A tyrosine on one strand of the target stands beside a spread of small and aliphatic side chains, with charged residues around the edges. The target is a DUF190 domain-containing protein from Candidatus Altarchaeales, possibly a single domain of it. The binder is a helical minibinder of 86 residues.

Target sequence: MEINSKETGTLIAFKLKKEVKSTERTRFFRKLYGCTDKSYYGKYTYKRKGILDDISHRVLIRAVIIVREEDAKELIDFLSDKAEVYVRKVILEEEDNAISEQKE

Starting binder: QSPQEKMLKITEDDIEDELEEDPELYQLFQRVSRLFRRVERRSPKLADEGFVYFLRVLNREQRGGVEGMKRAFRRIIEEYERILAQ

The two are predicted to dock like this:
Amino acid sequence: MEINSKETGTLIAFKLKKEVKSTERTRFFRKLYGCTDKSYYGKYTYKRKGILDDISHRVLIRAVIIVREEDAKELIDFLSDKAEVYVRKVILEEEDNAISEQKE
Amino acid sequence: QSPQEKMLKITEDDIEDELEEDPELYQLFQRVSRLFRRVERRSPKLADEGFVYFLRVLNREQRGGVEGMKRAFRRIIEEYERILAQ
Repeated sequence: MEINSKETGTLIAFKLKKEVKSTERTRFFRKLYGCTDKSYYGKYTYKRKGILDDISHRVLIRAVIIVREEDAKELIDFLSDKAEVYVRKVILEEEDNAISEQKE
Repeated sequence: QSPQEKMLKITEDDIEDELEEDPELYQLFQRVSRLFRRVERRSPKLADEGFVYFLRVLNREQRGGVEGMKRAFRRIIEEYERILAQ
């Protein structure tokens, strides 16, 4: 007997293409996850938002992210420019509650 | 190459430095990989569920660093062996 609210999400895994250079790789991950910058001799500290900062998500490992189904297209479109992308549906678990709570 | 093998490669790349520096972790990962391929040959559906299990166990233990990863891989090995024994 299964008692649950079967909320589903999208698991997205990606692998950067071979031709992506080291500097492009660094920029890609900064755009994805955001970064903390120091500017001009370290006088200022900035937090730069990545795409994931505006999407409810859970990172399982650096290259595998769970998002809500309605947010999947945006992330896939971003990733597909530089990466091979693998997508599957998953049932959200309690540890994924940040995905559900941020949308409400 | 199956989607699941690509996912194993993604994981291997993510922890490459740890695998290079710790022979036991490398051996555990290789054993996980061999067992996973056996699970996949038995049932692609079981392999799908098994890979999600793999990722979630690894995620839960990863904050423990190399020792956490070893705990994760040992737990995953036990689960895959249980599946294969049935």

Every structure and outcome here is computed; none is measured. Mutations are always in the binder, which meets the target through helices 1 and 3. Each variant is built on and compared with the reference, the best design so far.

## K6S+M7G+I10R

In helix 1, Lys6 rests on target Tyr86, Met7 on Ala13, and Ile10 on both of these and Lys15. In what direction, if any, would K6S+M7G+I10R move binding?

Prediction: Sharply downward. No reliable pose emerges. Glycine can destabilize a helix, and arginine brings positive charge toward target Lys15, but the three effects cannot be separated.

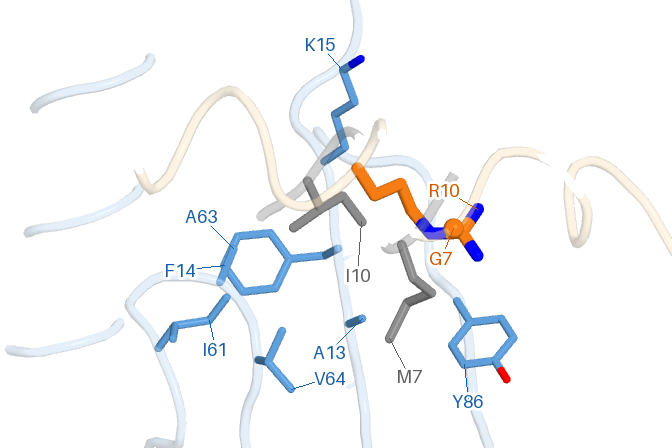
I10R and M7G near target Ala13, Lys15 and Tyr86, with old side chains gray, new ones orange and target residues blue. Throughout, dashed lines are the polar contacts of just the one model drawn; the description keeps to bonds found in a majority of the models.

## L55F

Leu55, in helix 3, touches target Leu60. With L55F, is binding tightened or loosened?

Prediction: Tightened, by the look of it. Phe55 reaches target Ile61 and Val64 as well as Leu60, so the ring probably fills this hydrophobic patch more fully. Binder Val52 also gains contact with target Val90, and Arg56 a hydrogen bond to the Ile91 backbone. This variant becomes the reference.

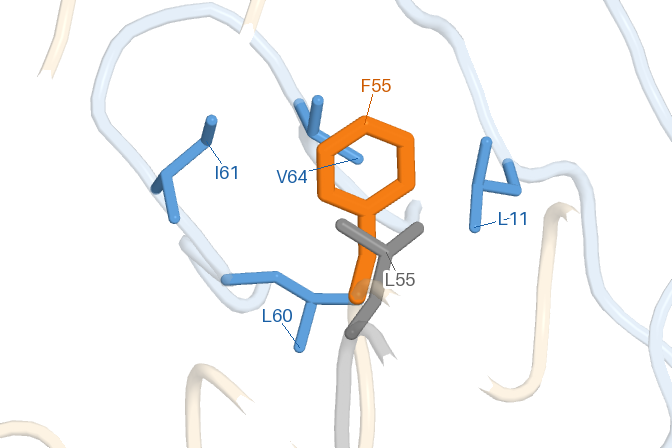
L55F beside target Leu60, Ile61 and Val64.

## I10M

Ile10 now nestles among target Ala13, Phe14, Lys15 and Tyr86. Can the I10M variant out-bind the reference?

Prediction: No, it falls far short. Met10 trades those neighbors for target Ala63, and binder Lys6 loses Tyr86. Methionine is also hydrophobic, so isoleucine's compact, branched shape seems to matter.

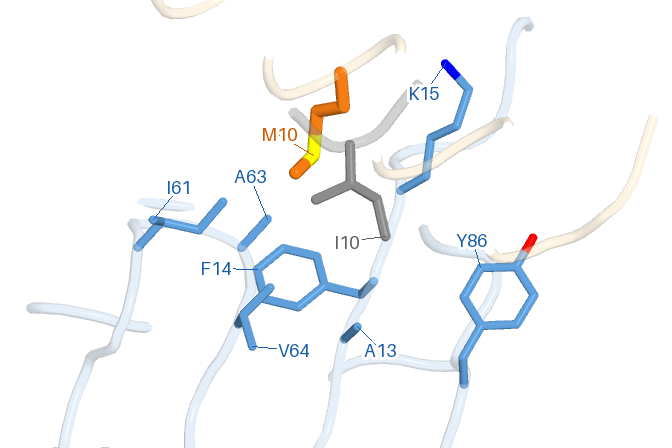
I10M amid target Ala13, Phe14, Lys15, Ala63 and Tyr86.

## I10E+V52D+R56Y

Ile10 sits by target Ala13 and Val52 against Val90, while Arg56 forms salt bridges with Glu93, Glu95 and Asp96. Which way, if any, would I10E+V52D+R56Y move binding?

Prediction: Far downward. The complex cannot be modelled with confidence. Putting acids at two hydrophobic contacts while removing a paired positive charge offers several plausible causes.

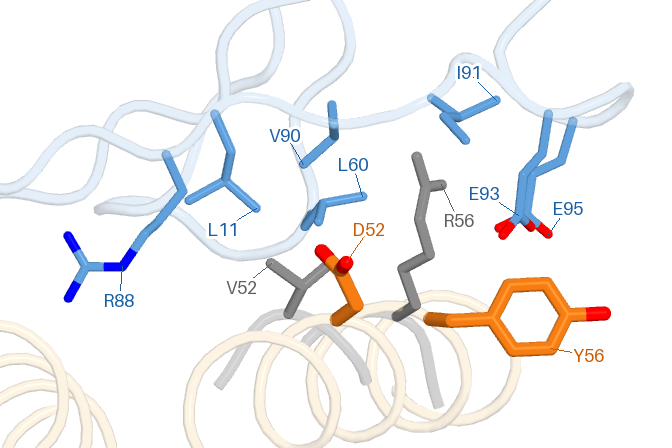
R56Y and V52D laid onto the reference pose, near target Val90, Glu93 and Glu95.

## I10E+F55I+N59S

Ile10 lies by target Ala13 and Phe55 covers the Leu60 patch. Asn59, in helix 3, hydrogen-bonds to target Arg58 and the backbone of Val59 and Leu60. Does I10E+F55I+N59S tighten or loosen binding?

Prediction: Loosened, it appears. Glu10 forms a salt bridge with target Lys15 but leaves Ala13, Phe14 and Tyr86. Ile55 keeps the ring's partners, and Ser59 retains only the Leu60 contacts. Lost hydrophobic packing may outweigh the new charge pair.

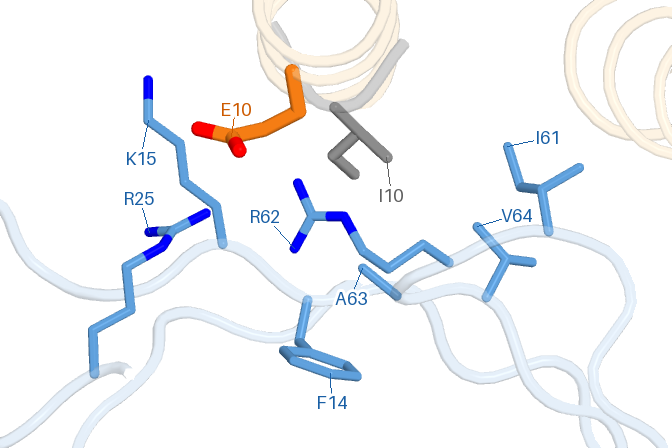
I10E near target Phe14, Lys15 and Ile61.

## Q1S+I10E+N59S

Gln1, at the binder's tip, has no lasting target contact; Ile10 adjoins target Lys15, and Asn59 bonds to the backbone around Leu60. Can Q1S+I10E+N59S out-bind the reference?

Prediction: No, it falls well short. Ser1 stays free, Glu10 pairs with target Arg25, and Ser59 touches Leu60 without a hydrogen bond. Binder Asp13 loses its salt bridge to target Lys15, hinting that helix 1 has shifted.

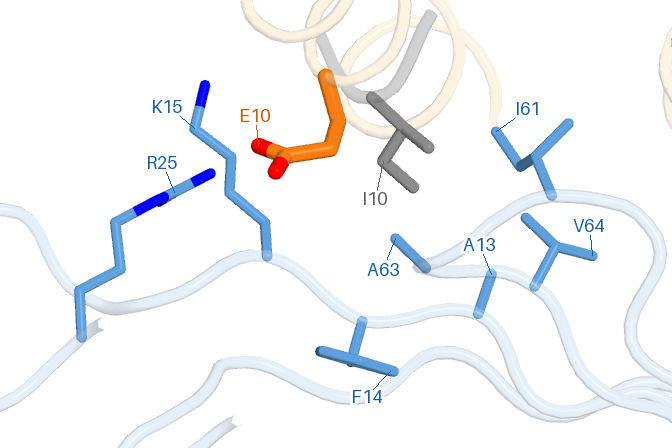
I10E near target Lys15 and Arg25.

## R60A

Binder Arg60, in helix 3, forms salt bridges with Glu93 and Glu95 on a target loop. In what direction would R60A move binding?

Prediction: Steeply downward. Ala60 makes no persistent contact. The acidic loop probably needs a long, positive partner here.

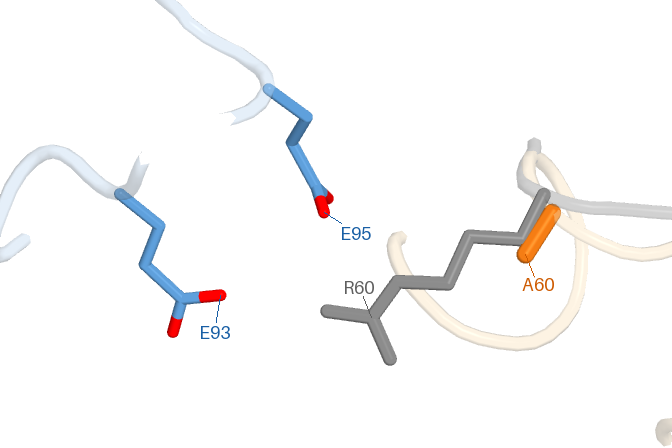
R60A opposite target Glu93 and Glu95.

## F55M

Phe55 lies across target Leu60, Ile61 and Val64. With F55M, is binding tightened or loosened?

Prediction: Loosened, by the look of it. Met55 touches the same residues, so the contacts alone do not explain the drop. A flexible chain may fill the space less snugly than a flat ring.

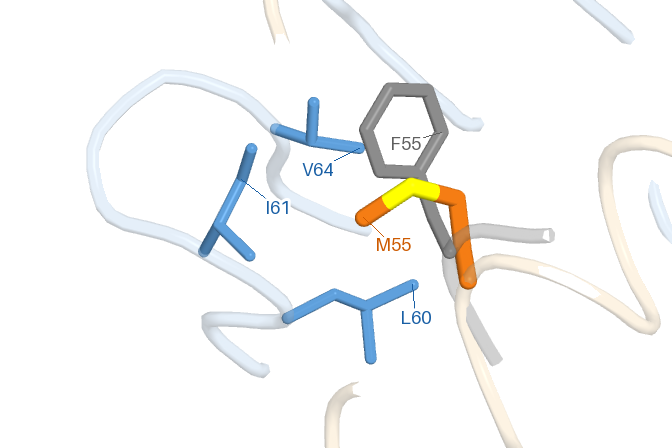
F55M against target Leu60, Ile61 and Val64.

## I10Y+F55L+L58F

Ile10 meets target Ala13 and its neighbors, Phe55 covers the Leu60 patch, and binder Leu58 just brushes target Ile61. Can I10Y+F55L+L58F out-bind the reference?

Prediction: No, it trails by a wide margin. No dependable pose is found. The variant undoes the favorable L55F, and its new rings may crowd the interface.

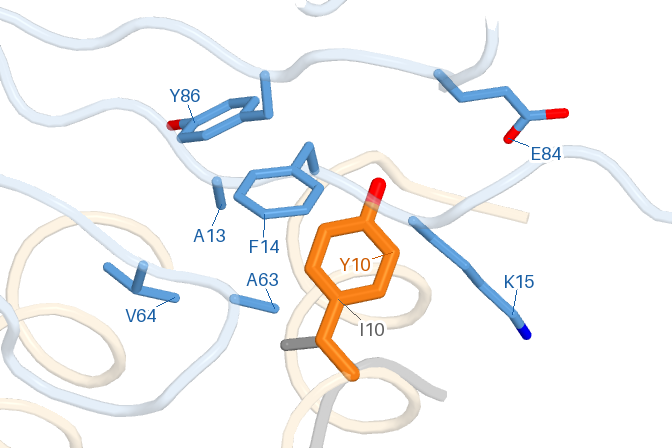
I10Y near target Ala13, Lys15 and Tyr86.

## F51H+F55W+R60N

In helix 3, Phe51 grazes target Leu11 and Ala13, Phe55 contacts the Leu60 patch, and Arg60 pairs with Glu93 and Glu95. Which way would F51H+F55W+R60N move binding?

Prediction: Strongly downward. The binder's placement becomes uncertain. Losing the Arg60 charge could suffice, given R60A, so this says little about histidine or tryptophan individually.

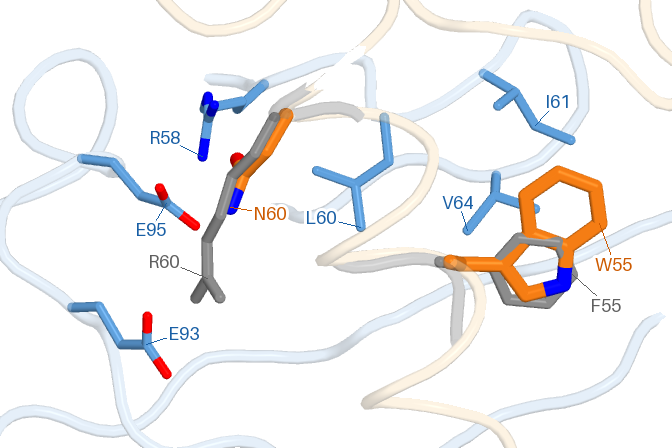
F55W and R60N laid onto the reference pose, near target Leu60, Val64, Glu93 and Glu95.

## I10D

Ile10 fits between target Ala13, Phe14, Lys15 and Tyr86. With I10D, is binding tightened or loosened?

Prediction: Greatly loosened, it seems. Asp10 keeps only target Lys15, forming a salt bridge as binder Asp13 loses its own. Other binder residues pick up target Phe14 and Tyr86, but the result is apparently an exchanged charge pair at the cost of a well-fitted hydrophobic side chain.

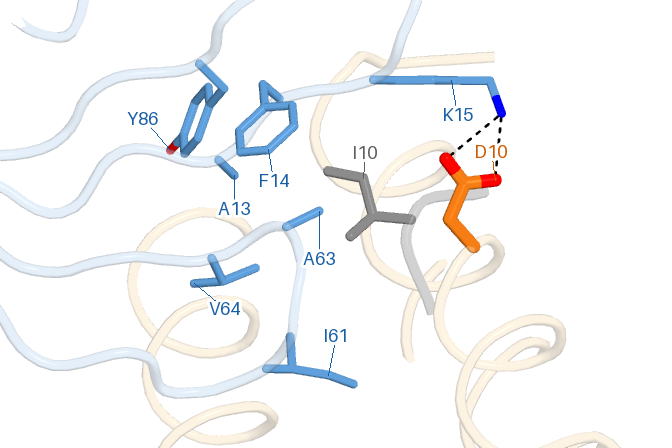
I10D beside target Ala13, Phe14, Lys15 and Tyr86.

## R56Y

Arg56 pairs with target Glu93, Glu95 and Asp96 and bonds to the Ile91 backbone, though it lies near the like-charged Arg58. Can R56Y out-bind the reference?

Prediction: No, it falls far short. Tyr56 touches target Leu60, Ile66, Glu93 and Asp96, hydrogen-bonding to the last. That packing seems a poor substitute for the salt bridges.

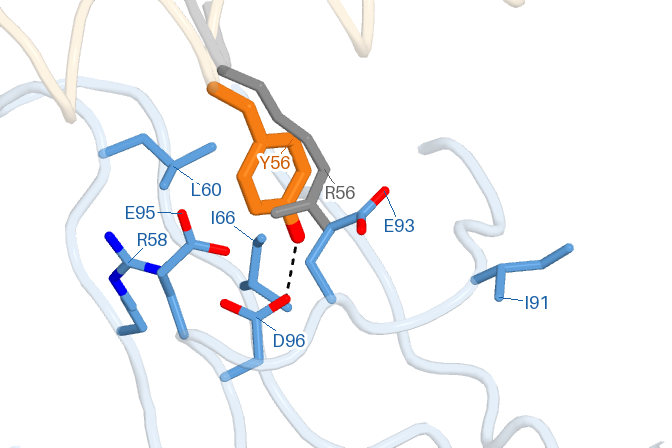
R56Y among target Leu60, Ile66, Glu93 and Asp96.

## Q62R

Gln62, in helix 3, makes glancing contact with target Leu60. In what direction, if any, would Q62R move binding?

Prediction: Downward. The new arginine only skims target Val59 and Leu60 and finds no acidic partner. Binder Arg56 loses its bond to the target Ile91 backbone, which may contribute, though the contacts give no clear cause.

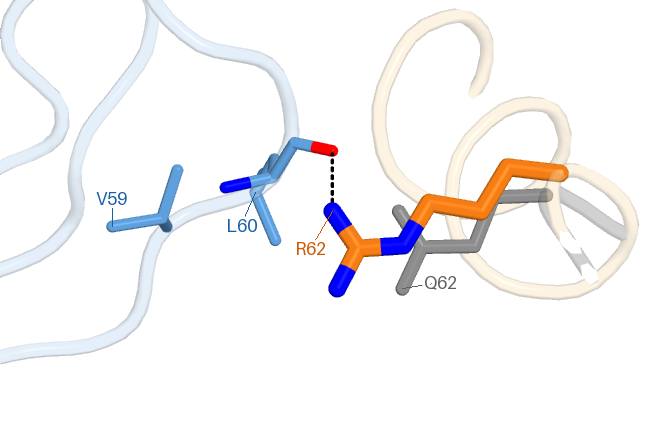
Q62R near target Val59 and Leu60.

## R56E

Arg56 faces the target's acidic loop, with target Arg58 close by. Does R56E tighten or loosen binding?

Prediction: Much loosened, by the look of it. No trustworthy pose results. Repulsion from target Glu93, Glu95 and Asp96 likely overwhelms any attraction to Arg58.

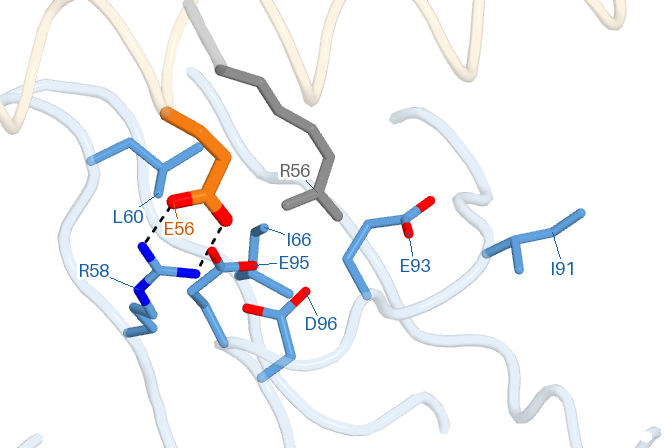
R56E near target Arg58, Glu93, Glu95 and Asp96.

## V52L

Val52, in helix 3, leans on target Val90. Can the V52L variant out-bind the reference?

Prediction: No, it lags far behind. Leu52 only brushes target Leu11, Val90 and Ile91. Binder Arg56 loses the target Ile91 backbone and Arg60 loses Glu93, suggesting that the longer side chain nudges helix 3 out of position.

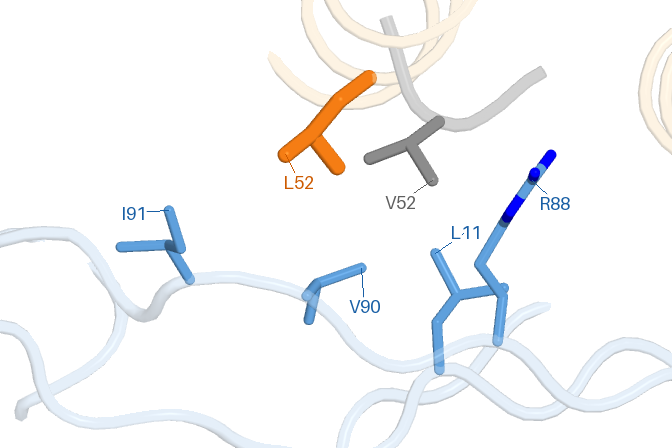
V52L near target Leu11, Val90 and Ile91.

## R56Q

Arg56 engages both the target's acidic loop and its Ile91 backbone. Which way, if any, would R56Q move binding?

Prediction: Sharply downward. Gln56 makes only faint contact with target Leu60, Ile91 and Glu93. Together with the tyrosine and glutamate results, this suggests that polarity is not enough and positive charge matters.

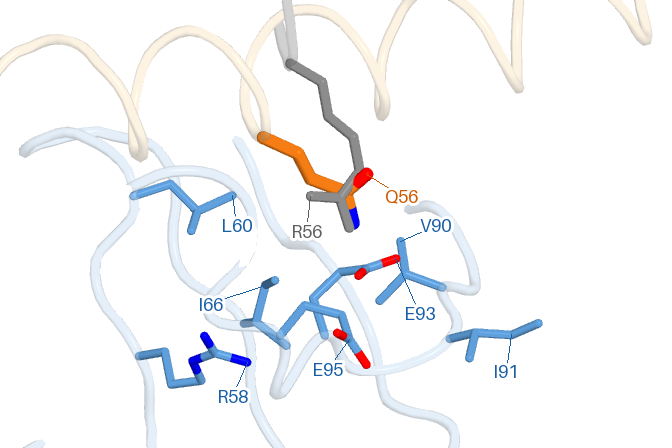
R56Q beside target Leu60, Ile91 and Glu93.

## I10M+D14E+L58F

Ile10 sits by target Ala13, while Asp14 in helix 1 touches target Ile61 and Leu58 in helix 3 grazes it. With I10M+D14E+L58F, is binding tightened or loosened?

Prediction: Loosened considerably, it appears. The modelled pose is unreliable. I10M is already very costly alone, so the other mutations cannot be judged.

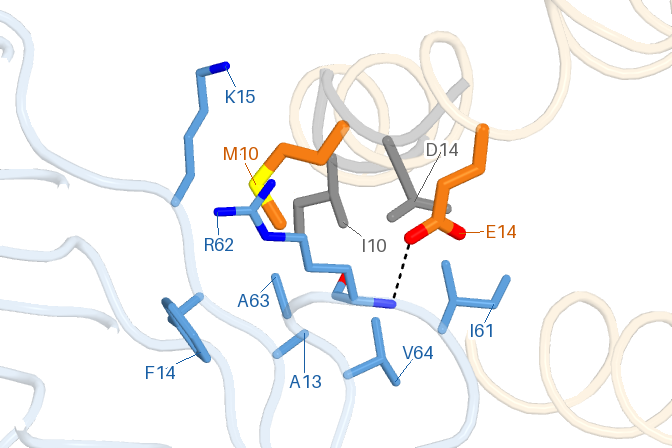
I10M and D14E near target Ala13, Lys15, Ile61 and Arg62.

## K6S+R41K+N59S

Lys6 rests on target Tyr86, Arg41 in helix 2 has no stable target contact, and Asn59 bonds to target Arg58 and the Val59 and Leu60 backbone. Can K6S+R41K+N59S out-bind the reference?

Prediction: Yes, it can. Ser6 stays against target Tyr86 and adds a hydrogen bond, Ser59 keeps the bond to the Leu60 backbone, and Lys41 remains off the interface. The new bond may help, but no mutation is isolated. Both serines also appear in poorer variants, always alongside a replaced Ile10. This variant becomes the reference.

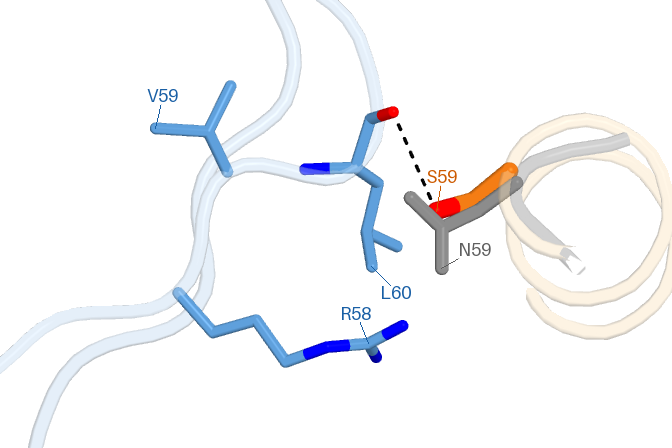
N59S beside target Arg58, Val59 and Leu60.

## What the target favors

The best design overall carries K6S+R41K+L55F+N59S and is predicted to bind far better than the starting binder.

Final binder: QSPQESMLKITEDDIEDELEEDPELYQLFQRVSRLFRRVEKRSPKLADEGFVYFFRVLSREQRGGVEGMKRAFRRIIEEYERILAQ

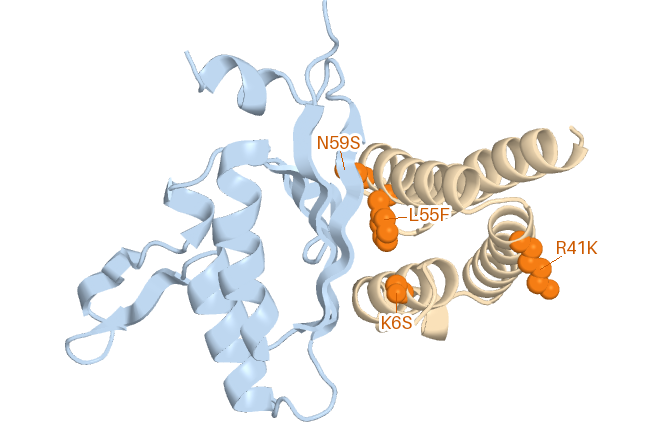
The whole final complex, with the target pale blue, the binder pale orange and side chains that differ from the start as orange spheres.

The predictions favor closely fitted hydrophobic side chains at three binder positions: isoleucine at 10 against target Ala13, Phe14 and Tyr86; a small valine at 52 against Val90; and phenylalanine at 55 over the patch around Ile61 and Val64.

They also favor arginines at binder positions 56 and 60, facing the target loop of Glu93, Glu95 and Asp96. Binder Asp13 and Asp48 pair with target Lys15 and Arg88, though neither is tested by mutation. Serines at binder positions 6 and 59 supply hydrogen bonds to target Tyr86 and the Leu60 backbone, with support only as part of a combination.

The predictions argue against neutralizing either arginine or reversing the charge at 56, lengthening Val52, putting methionine at 10 or 55, placing arginine at 62, and trading the packing of Ile10 for a salt bridge.